# Nanobody edits against a dioxygenase ferredoxin subunit

The target is the ferredoxin subunit of bacterial 3-phenylpropionate/trans-cinnamate dioxygenase.

Target sequence: MTDWIDTVAFDEIDDEDVVRFDHAGRTFAIYRVDDEVYASDGLCTHEHVHLCDGLVMGHVIECPKHNGRFDVRDGRPLGAPVCEKLRTYPARVEGGRVLIEI

Starting nanobody, numbered sequentially: QVQLVESGGGSVQAGGSLRLSCVASGDTSSIVAMGWFRQAPGKEREGVAALRVRTGKTYYADSVKGRFTVSLDNAKNTVYLQMNSLKPEDTALYYCAAAEVRYASLLRVSSYSYWGQGTQVTVSA

This is the structural model for those sequences.
Amino acid sequence: MTDWIDTVAFDEIDDEDVVRFDHAGRTFAIYRVDDEVYASDGLCTHEHVHLCDGLVMGHVIECPKHNGRFDVRDGRPLGAPVCEKLRTYPARVEGGRVLIEI
Amino acid sequence: QVQLVESGGGSVQAGGSLRLSCVASGDTSSIVAMGWFRQAPGKEREGVAALRVRTGKTYYADSVKGRFTVSLDNAKNTVYLQMNSLKPEDTALYYCAAAEVRYASLLRVSSYSYWGQGTQVTVSA
């Protein structure tokens, strides 16, 4: 079994928004869309800036630099300038906490 | 280090307006969000409004939506809170705050590392 790690309280993420989570020298982005949660690597694949500084629009995260966009559900790039897939991690809410599997 | 100085507080009758200003100085390049909080006597400090510096996305407590507007003038390193249709329950000491990292909701006190000294807003019936 892979490790599910505790990250942030679900109610600490505003709807249609993203926060940063750091663990063991790695950084992650944790997204909330309605009652759903998602997780990805914290840095944009194009410019290596923090995705938590970007804009969430539905299931799309727009990188704050050069406006690259990804689907938060699977990390796929949604057009230029980004072309590399963003790594995502299974995420779920348990006991009011967001858990991610890394 | 970041220093925050609020101004613009005062007394106003219910239904009136005030505009608060908060000037940020020092090493502001790392600031990702700024917010306004308030504390009435005997109550805990609560989030009022916030914005993200890079995207301009704004956040408001339900009790102030439609009445208050937060905005930022990057050239002046100044965040504003326009308060319209003021009510006696808006009476509080208002604080400006700045965050370097977004680990939680921007209306939560725990998200902020830097705080101003506060400016008093008093709304009489």
């Amino acid at each position: 079994m892979t490790d599910w790690i505790d990250t942030v309280a679900f109610d600490e993420i505003d709807d249609e928004d993203v926060v940063r989570f750091d663990h063991a020298g790695r950084t992650f982005a944790i997204y909330r869309v309605d009652d759903e949660v998602y997780a990805s690597d914290g840095l944009c694949t194009h410019e290596h800036v923090h995705l938590c500084d970007g804009l969430v629009m539905g299931h799309v995260i727009e990188c704050p630099k050069h406006n690259g966009r990804f689907d938060v559900r699977d990390g796929r790039p949604l057009g230029a300038p980004v072309c590399e897939k963003l790594r995502t991690y299974p995420a779920r809410v348990e006991g009011g906490r967001v858990l991610i599997e890394i | 280090q970041v220093q925050l100085v609020e101004s613009g507080g005062g007394s106003v009758q219910a239904g009136g307006s005030l505009r608060l200003s908060c000037v940020a100085s020092g090493d502001t390049s790392s600031i990702v969000a700024m917010g306004w909080f308030r504390q009435a006597p005997g109550k805990e400090r609560e989030g009022v409004a916030a914005l993200r510096v890079r995207t301009g996305k704004t956040y408001y407590a339900d009790s102030v939506k439609g009445r208050f507007t937060v905005s930022l003038d990057n050239a002046k390193n100044t965040v504003y809170l326009q308060m319209n249709s003021l009510k006696p329950e808006d009476t509080a000491l208002y604080y400006c705050a700045a965050a370097e990292v977004r680990y939680a909701s921007l209306l939560r006190v725990s998200s902020y590392s830097y705080w101003g000294q506060g400016t008093q807003v008093t709304v009489s019936a």

All structures and binding effects described here are computed, and none is an experimental measurement.

## The loops around target Asp17

The first mutant is R102H. In the starting design, CDR3 Arg102 forms a salt bridge with target Asp17 and hydrogen bonds with the backbone of target Val18, Arg20 and Cys52. The mutant is a better predicted binder and becomes the template, the best design so far, on which further edits are made. His102 keeps the Val18 and Arg20 bonds and packs against target Val19, while binder Arg52 settles against target Asp53. A compact ring may fit here better than a third positive charge around Asp17, which binder Arg52 and Lys57 already serve.

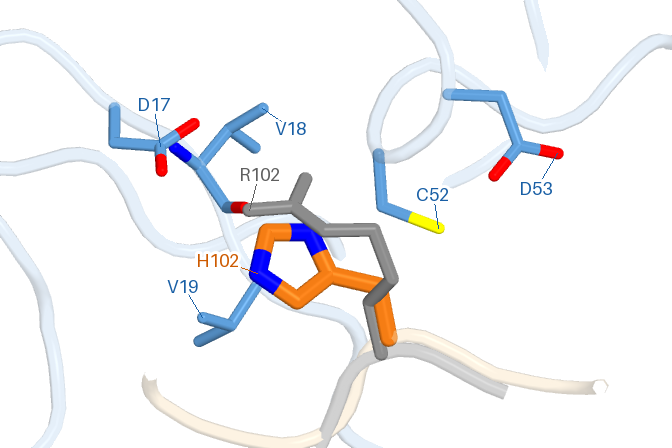
R102H near target Asp17, Val18, Val19 and Cys52, with the old side chain gray, the new one orange and target residues blue. These views use one predicted model apiece and draw its polar contacts as dashes; the description keeps to bonds found in a majority of the models.

R52P/T55R/V101I edits both CDR2 and CDR3. Binder Arg52 pairs with target Asp17 and Asp53, Thr55 rests on target Gly54 and Leu55, and Val101 lies against target Arg20. Predicted binding is about unchanged, and the template stays. Pro52 has no lasting contact and binder Lys57 loses its salt bridge, but Arg55 reaches target Glu62 and Ile101 still meets Arg20. The new charge pair may offset the losses.

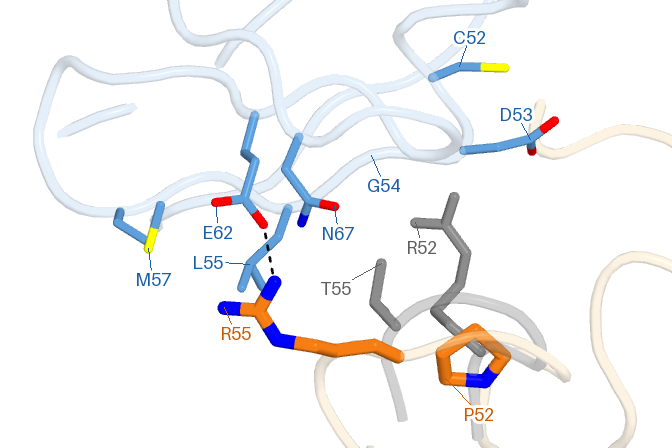
R52P and T55R near target Asp53, Gly54, Leu55 and Glu62.

K57R/Y103R replaces Lys57, which bonds to target Asp17 and the Glu16 backbone, and Tyr103, which lies against target Arg20 and hydrogen-bonds to Asp22. This mutant is expected to be a much weaker binder. It cannot be placed reliably on the target. Exchanging an aromatic ring for a positive charge beside target Arg20 is a plausible cause, although the edits are not separated.

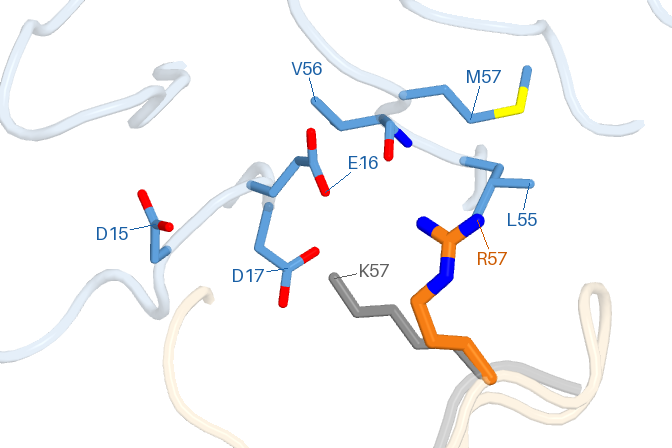
K57R, superimposed on the template's pose, near target Asp15, Glu16, Asp17 and Leu55.

## CDR3 and the tip of CDR2

S111N changes a CDR3 serine that has no persistent contact with the target. The edit is predicted to impair binding severely. The position of the binder becomes uncertain, a result the template's contacts do not explain.

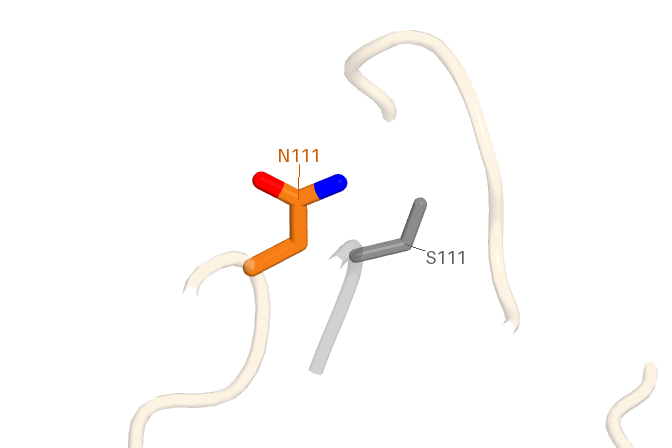
S111N, with no target residue close enough to be drawn.

T55V/S111N combines that edit with a change at Thr55, which touches target Gly54 and Leu55. The pair comes out ahead in the prediction and becomes the template. Val55 packs against target Gly54, and Asn111 stays clear of the target. Since S111N alone fares poorly, valine appears to make the difference, perhaps because this patch suits a methyl group better than a hydroxyl.

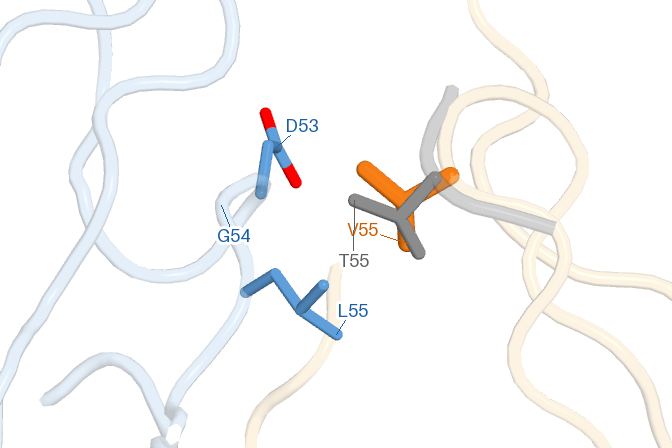
T55V near target Asp53, Gly54 and Leu55.

In R54G/Y103G/A104Q, the outgoing residues are Arg54, paired with target Asp53; Tyr103, against target Arg20 and Asp22; and Ala104, against target Glu12. The mutant is a far poorer predicted binder. No dependable complex emerges. Losing the tyrosine ring, crowding position 104 and loosening the loops with glycines could each contribute.

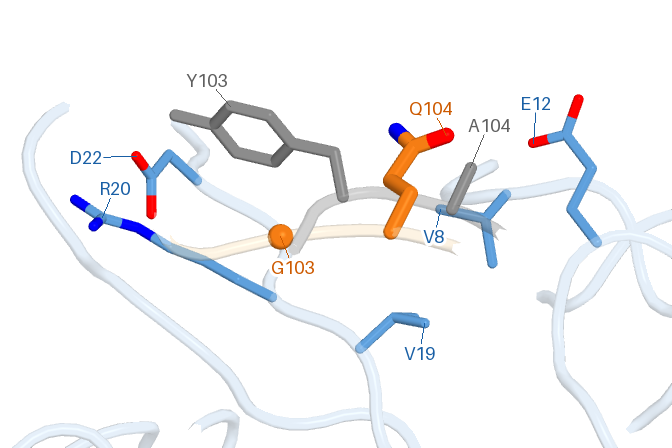
Y103G and A104Q near target Glu12, Val19, Arg20 and Asp22.

H102R/A104G restores the original arginine in place of His102, which lies along target Val18 to Arg20, and trims Ala104 beside target Glu12. The combination is predicted to be very harmful. Arg102 regains its bridge to Asp17, and Gly104 only grazes target Glu12 and Val19. Meanwhile, binder Lys57 loses target Asp17 and Glu16, and Val55 leaves target Gly54. Competition between Arg102 and Lys57 for one carboxylate would fit the earlier preference for histidine, though the glycine may also matter.

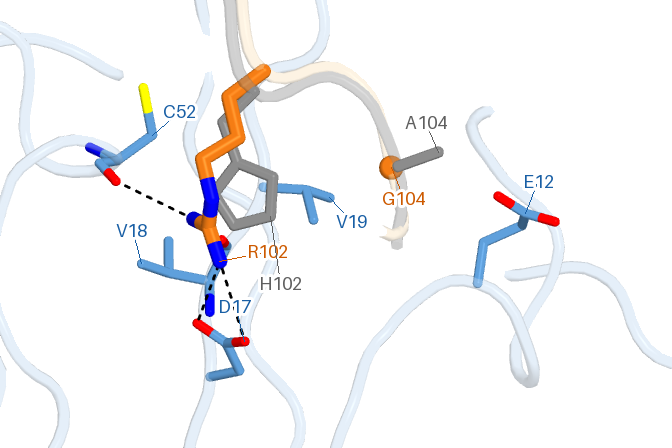
H102R and A104G near target Glu12, Asp17, Val18 and Val19.

## CDR2 along the acidic surface

K57S shortens the lysine that reaches target Asp17 and the Glu16 backbone. The prediction puts this mutant far behind the template. Ser57 makes neither interaction and merely brushes target Leu55. As a single edit, it suggests that position 57 needs a long, positively charged side chain.

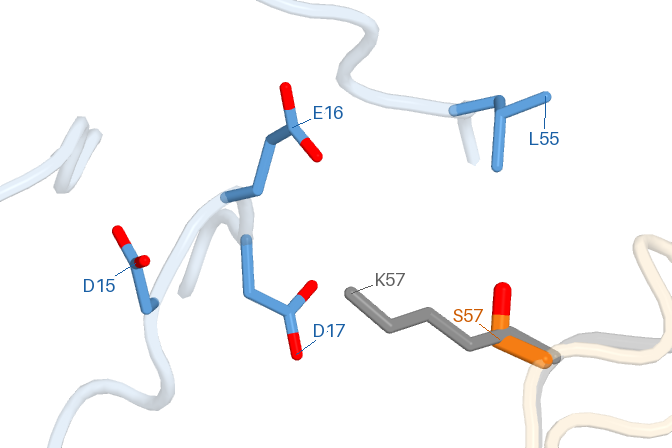
K57S near target Asp15, Glu16, Asp17 and Leu55.

R54P/S105A replaces Arg54, the partner of target Asp53, and Ser105, which packs against target Glu12 and bonds to it backbone to backbone. The edits are predicted to be harmless but bring no gain, so the template is retained. Pro54 makes no sustained contact, while Ala105 preserves both Glu12 interactions. Binder His102 gains a bond to the target Cys52 backbone, and the backbone of binder Leu106 bonds to target Asp14. The bridge from position 54 seems dispensable in this setting.

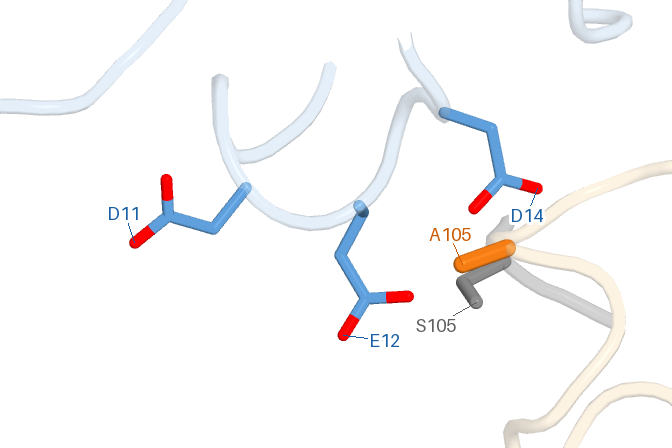
S105A near target Asp11, Glu12 and Asp14.

R54K/Y59P alters Arg54 again, together with Tyr59, which lies against target Asp14 and Asp17 and hydrogen-bonds to the latter. A weaker binder is expected. Neither new residue holds on to the target, and binder Arg52 trades its backbone partners, target Asp53 and Gly54, for Val18. Proline lacks tyrosine's ring surface and hydroxyl and may distort the strand, but the lysine's share is unknown.

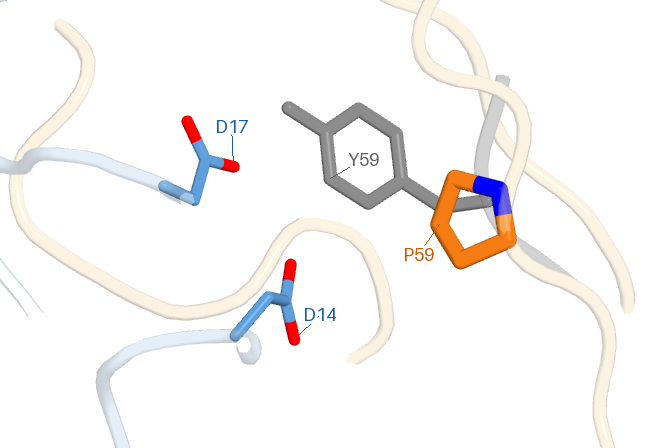
Y59P near target Asp14 and Asp17.

R54K/V55D changes the neighbors Arg54 and Val55, which contact target Asp53 and Gly54, respectively. Together they are predicted to impair binding greatly. Lys54 bonds to the backbone of those target residues, but Asp55 hardly meets target Leu55, and binder Arg52 loses its hold on the target backbone from Cys52 to Gly54. A carboxylate probably suits this nonpolar spot near Asp53 poorly, although Lys54 is not ruled out as a cause.

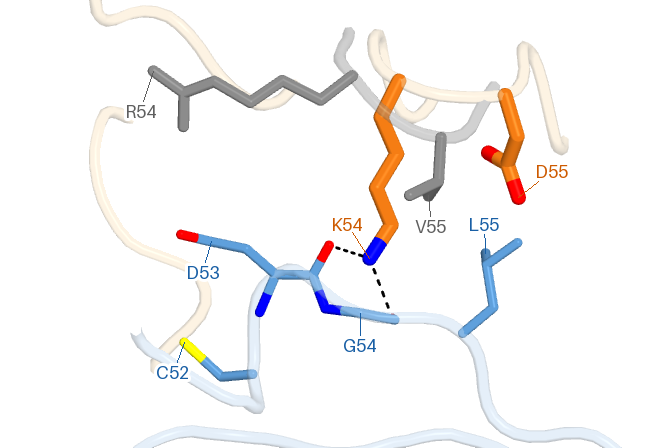
R54K and V55D near target Cys52, Asp53, Gly54 and Leu55.

R54G/H102Y removes the arginine paired with target Asp53 and enlarges the histidine lying along target Val18 to Arg20. This mutant falls well behind in the prediction. Its binding arrangement is unresolved. Tyrosine may be too bulky for the histidine's site, or Gly54 may make CDR2 too flexible.

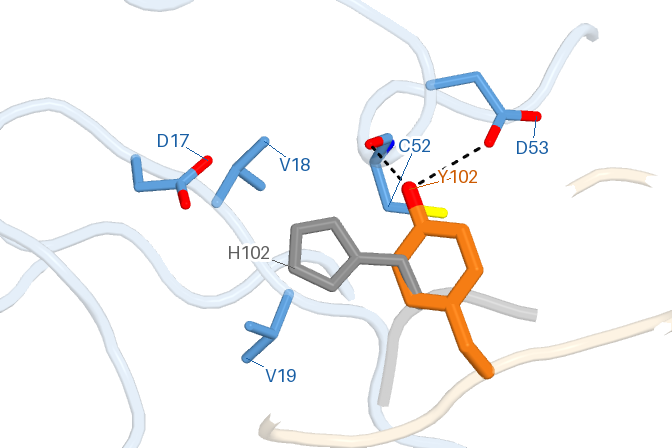
H102Y near target Asp17, Val18, Val19 and Cys52.

R52K/K57R swaps two basic residues that both pair with target Asp17. Arg52 also bonds to the target backbone from Cys52 to Gly54, and Lys57 to that of Glu16. The swap is predicted to improve binding and is carried forward as the template. Both salt bridges survive, and Lys52 keeps the bonds to Cys52 and Gly54. Arg57 adds a bond to the target Asp15 backbone and packs against Asp17 and Leu55. Binder Val32 now meets target Asp53 and Val55 extends to target Leu55 and Pro64, while Val101 and Ser105 lose some packing. Arginine's broad guanidinium group may serve position 57 well, which also points toward Y103R as the problem in K57R/Y103R.

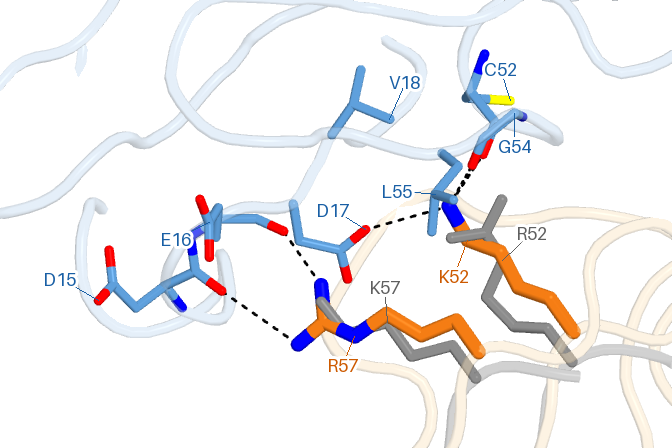
R52K and K57R near target Asp15, Glu16, Asp17, Cys52, Gly54 and Leu55.

## The flanks at target Glu12 and Pro64

S105T adds a methyl group to Ser105, which hydrogen-bonds to target Asp14 and the Glu12 backbone. The prediction is essentially level, leaving the template in place. Thr105 makes the same bonds, and the extra methyl appears to find nothing useful to touch.

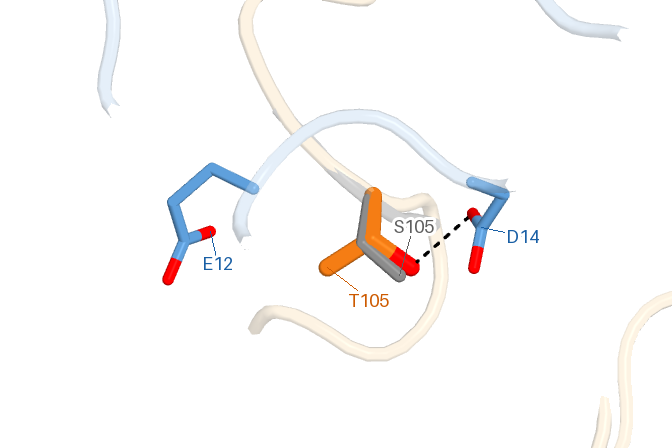
S105T near target Glu12 and Asp14.

R54L/A104G/S113D replaces Arg54, paired with target Asp53; Ala104, against target Glu12; and Ser113, which has no steady partner. The mutant is expected to be a stronger binder and becomes the template. Leu54 packs against target Pro64, Gly104 only skims the surface, and Asp113 remains uninvolved. Binder Lys52 gains packing with target Asp53, and Val101 returns to target Arg20. Ser105 gains a bond to Glu12 but loses target Asp14, and His102 releases the target Cys52 backbone. Nonpolar packing at Pro64 may be worth more than an exposed salt bridge, but no edit can be credited alone.

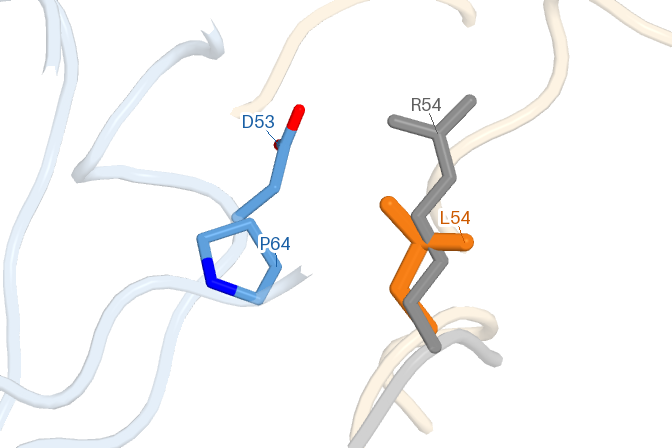
R54L near target Asp53 and Pro64.

V55T returns threonine to the position where valine touches target Gly54, Leu55 and Pro64. The reversal is predicted to be harmful. Thr55 keeps the Gly54 and Leu55 contacts but loses Pro64, and binder Lys52 loses its bridge to target Asp17. Because the two side chains are similar in shape, the result supports a preference for nonpolar character here.

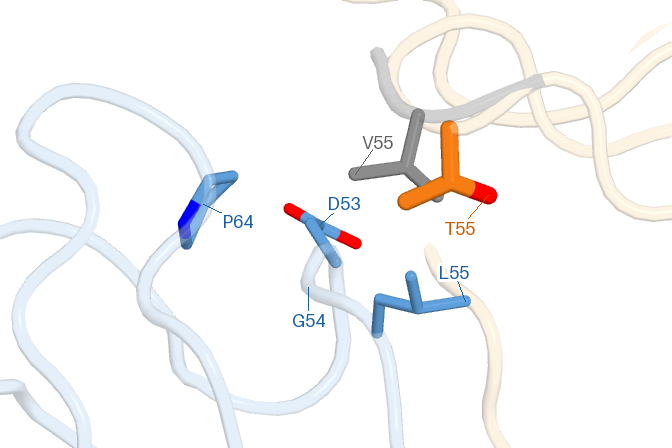
V55T near target Asp53, Gly54, Leu55 and Pro64.

V101W/S105K enlarges Val101, against target Arg20, and Ser105, against target Glu12. The result is a poorer predicted binder. Trp101 additionally reaches target His50, and Lys105 reaches target Asp14 and the Asp11 backbone. However, binder His102 shifts from target Val18 and Val19 toward Cys52 and Asp53, and Lys52 stops packing against Asp53. The added bulk may cost more in fit than the new contacts return.

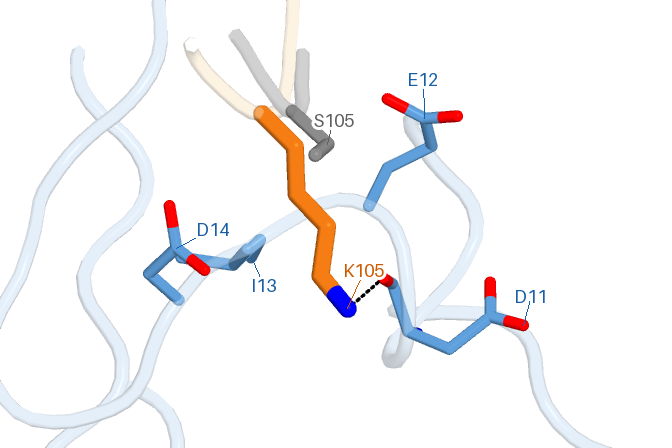
S105K near target Asp11, Glu12, Ile13 and Asp14.

V101A/G104S changes Val101, beside target Arg20, and Gly104, which lightly touches target Glu12 and Val19. This mutant comes out neither ahead nor behind in the prediction, and the template stands. Ala101 nearly loses Arg20, while Ser104 packs against Glu12 and binder Ser105 gives up a bond to it. His102 again moves toward target Cys52 and Asp53, so that shift alone probably does not explain the V101W/S105K result.

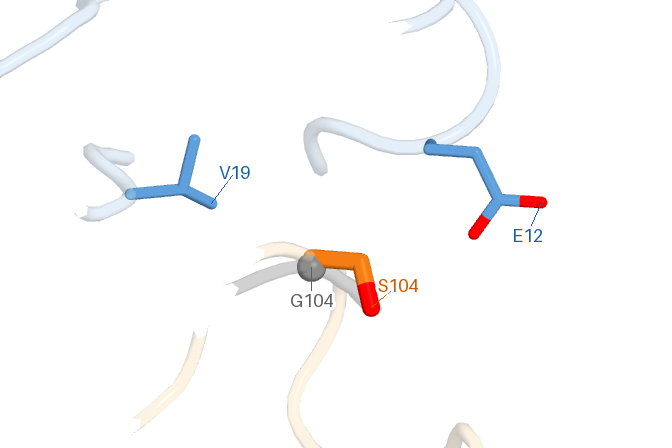
G104S near target Glu12 and Val19.

## The interface as a whole

The best design carries R52K/R54L/T55V/K57R/R102H/A104G/S111N/S113D. It is a much better predicted binder than the starting nanobody, and its interface is modelled with confidence.

Final sequence: QVQLVESGGGSVQAGGSLRLSCVASGDTSSIVAMGWFRQAPGKEREGVAALKVLVGRTYYADSVKGRFTVSLDNAKNTVYLQMNSLKPEDTALYYCAAAEVHYGSLLRVSNYDYWGQGTQVTVSA

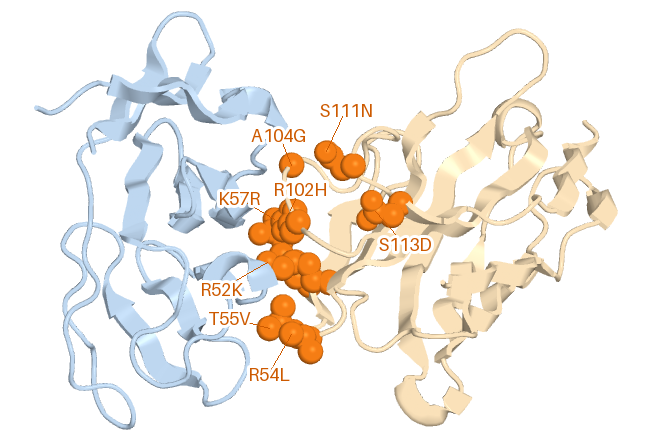
The final complex, with the target pale blue, the binder pale orange and side chains that differ from the start shown as orange spheres.

The predictions favor long basic side chains around target Asp17, with binder Lys52 and Arg57 also bonding to the target backbone and Tyr59 supplying a ring and a hydroxyl. Beside them, they favor nonpolar Leu54 and Val55 on the patch formed by target Gly54, Leu55 and Pro64. The evidence is more direct for the valine.

In CDR3, they favor histidine at 102 along target Val18 to Arg20, and retaining Tyr103 against target Arg20 and Asp22. Small residues suffice at 101, 104 and 105, the last working largely through its backbone. Binder Arg108 forms a salt bridge with target Glu12, and Asn111 hydrogen-bonds to it in the final model, though neither contact is shown to be necessary.

The predictions argue most directly against serine at 57, threonine at 55 and arginine at 102. With less certainty, since these edits come in combinations, they also disfavor aspartate at 55, proline at 59, loss of Tyr103, tyrosine at 102, and bulky residues at 101 and 105 together.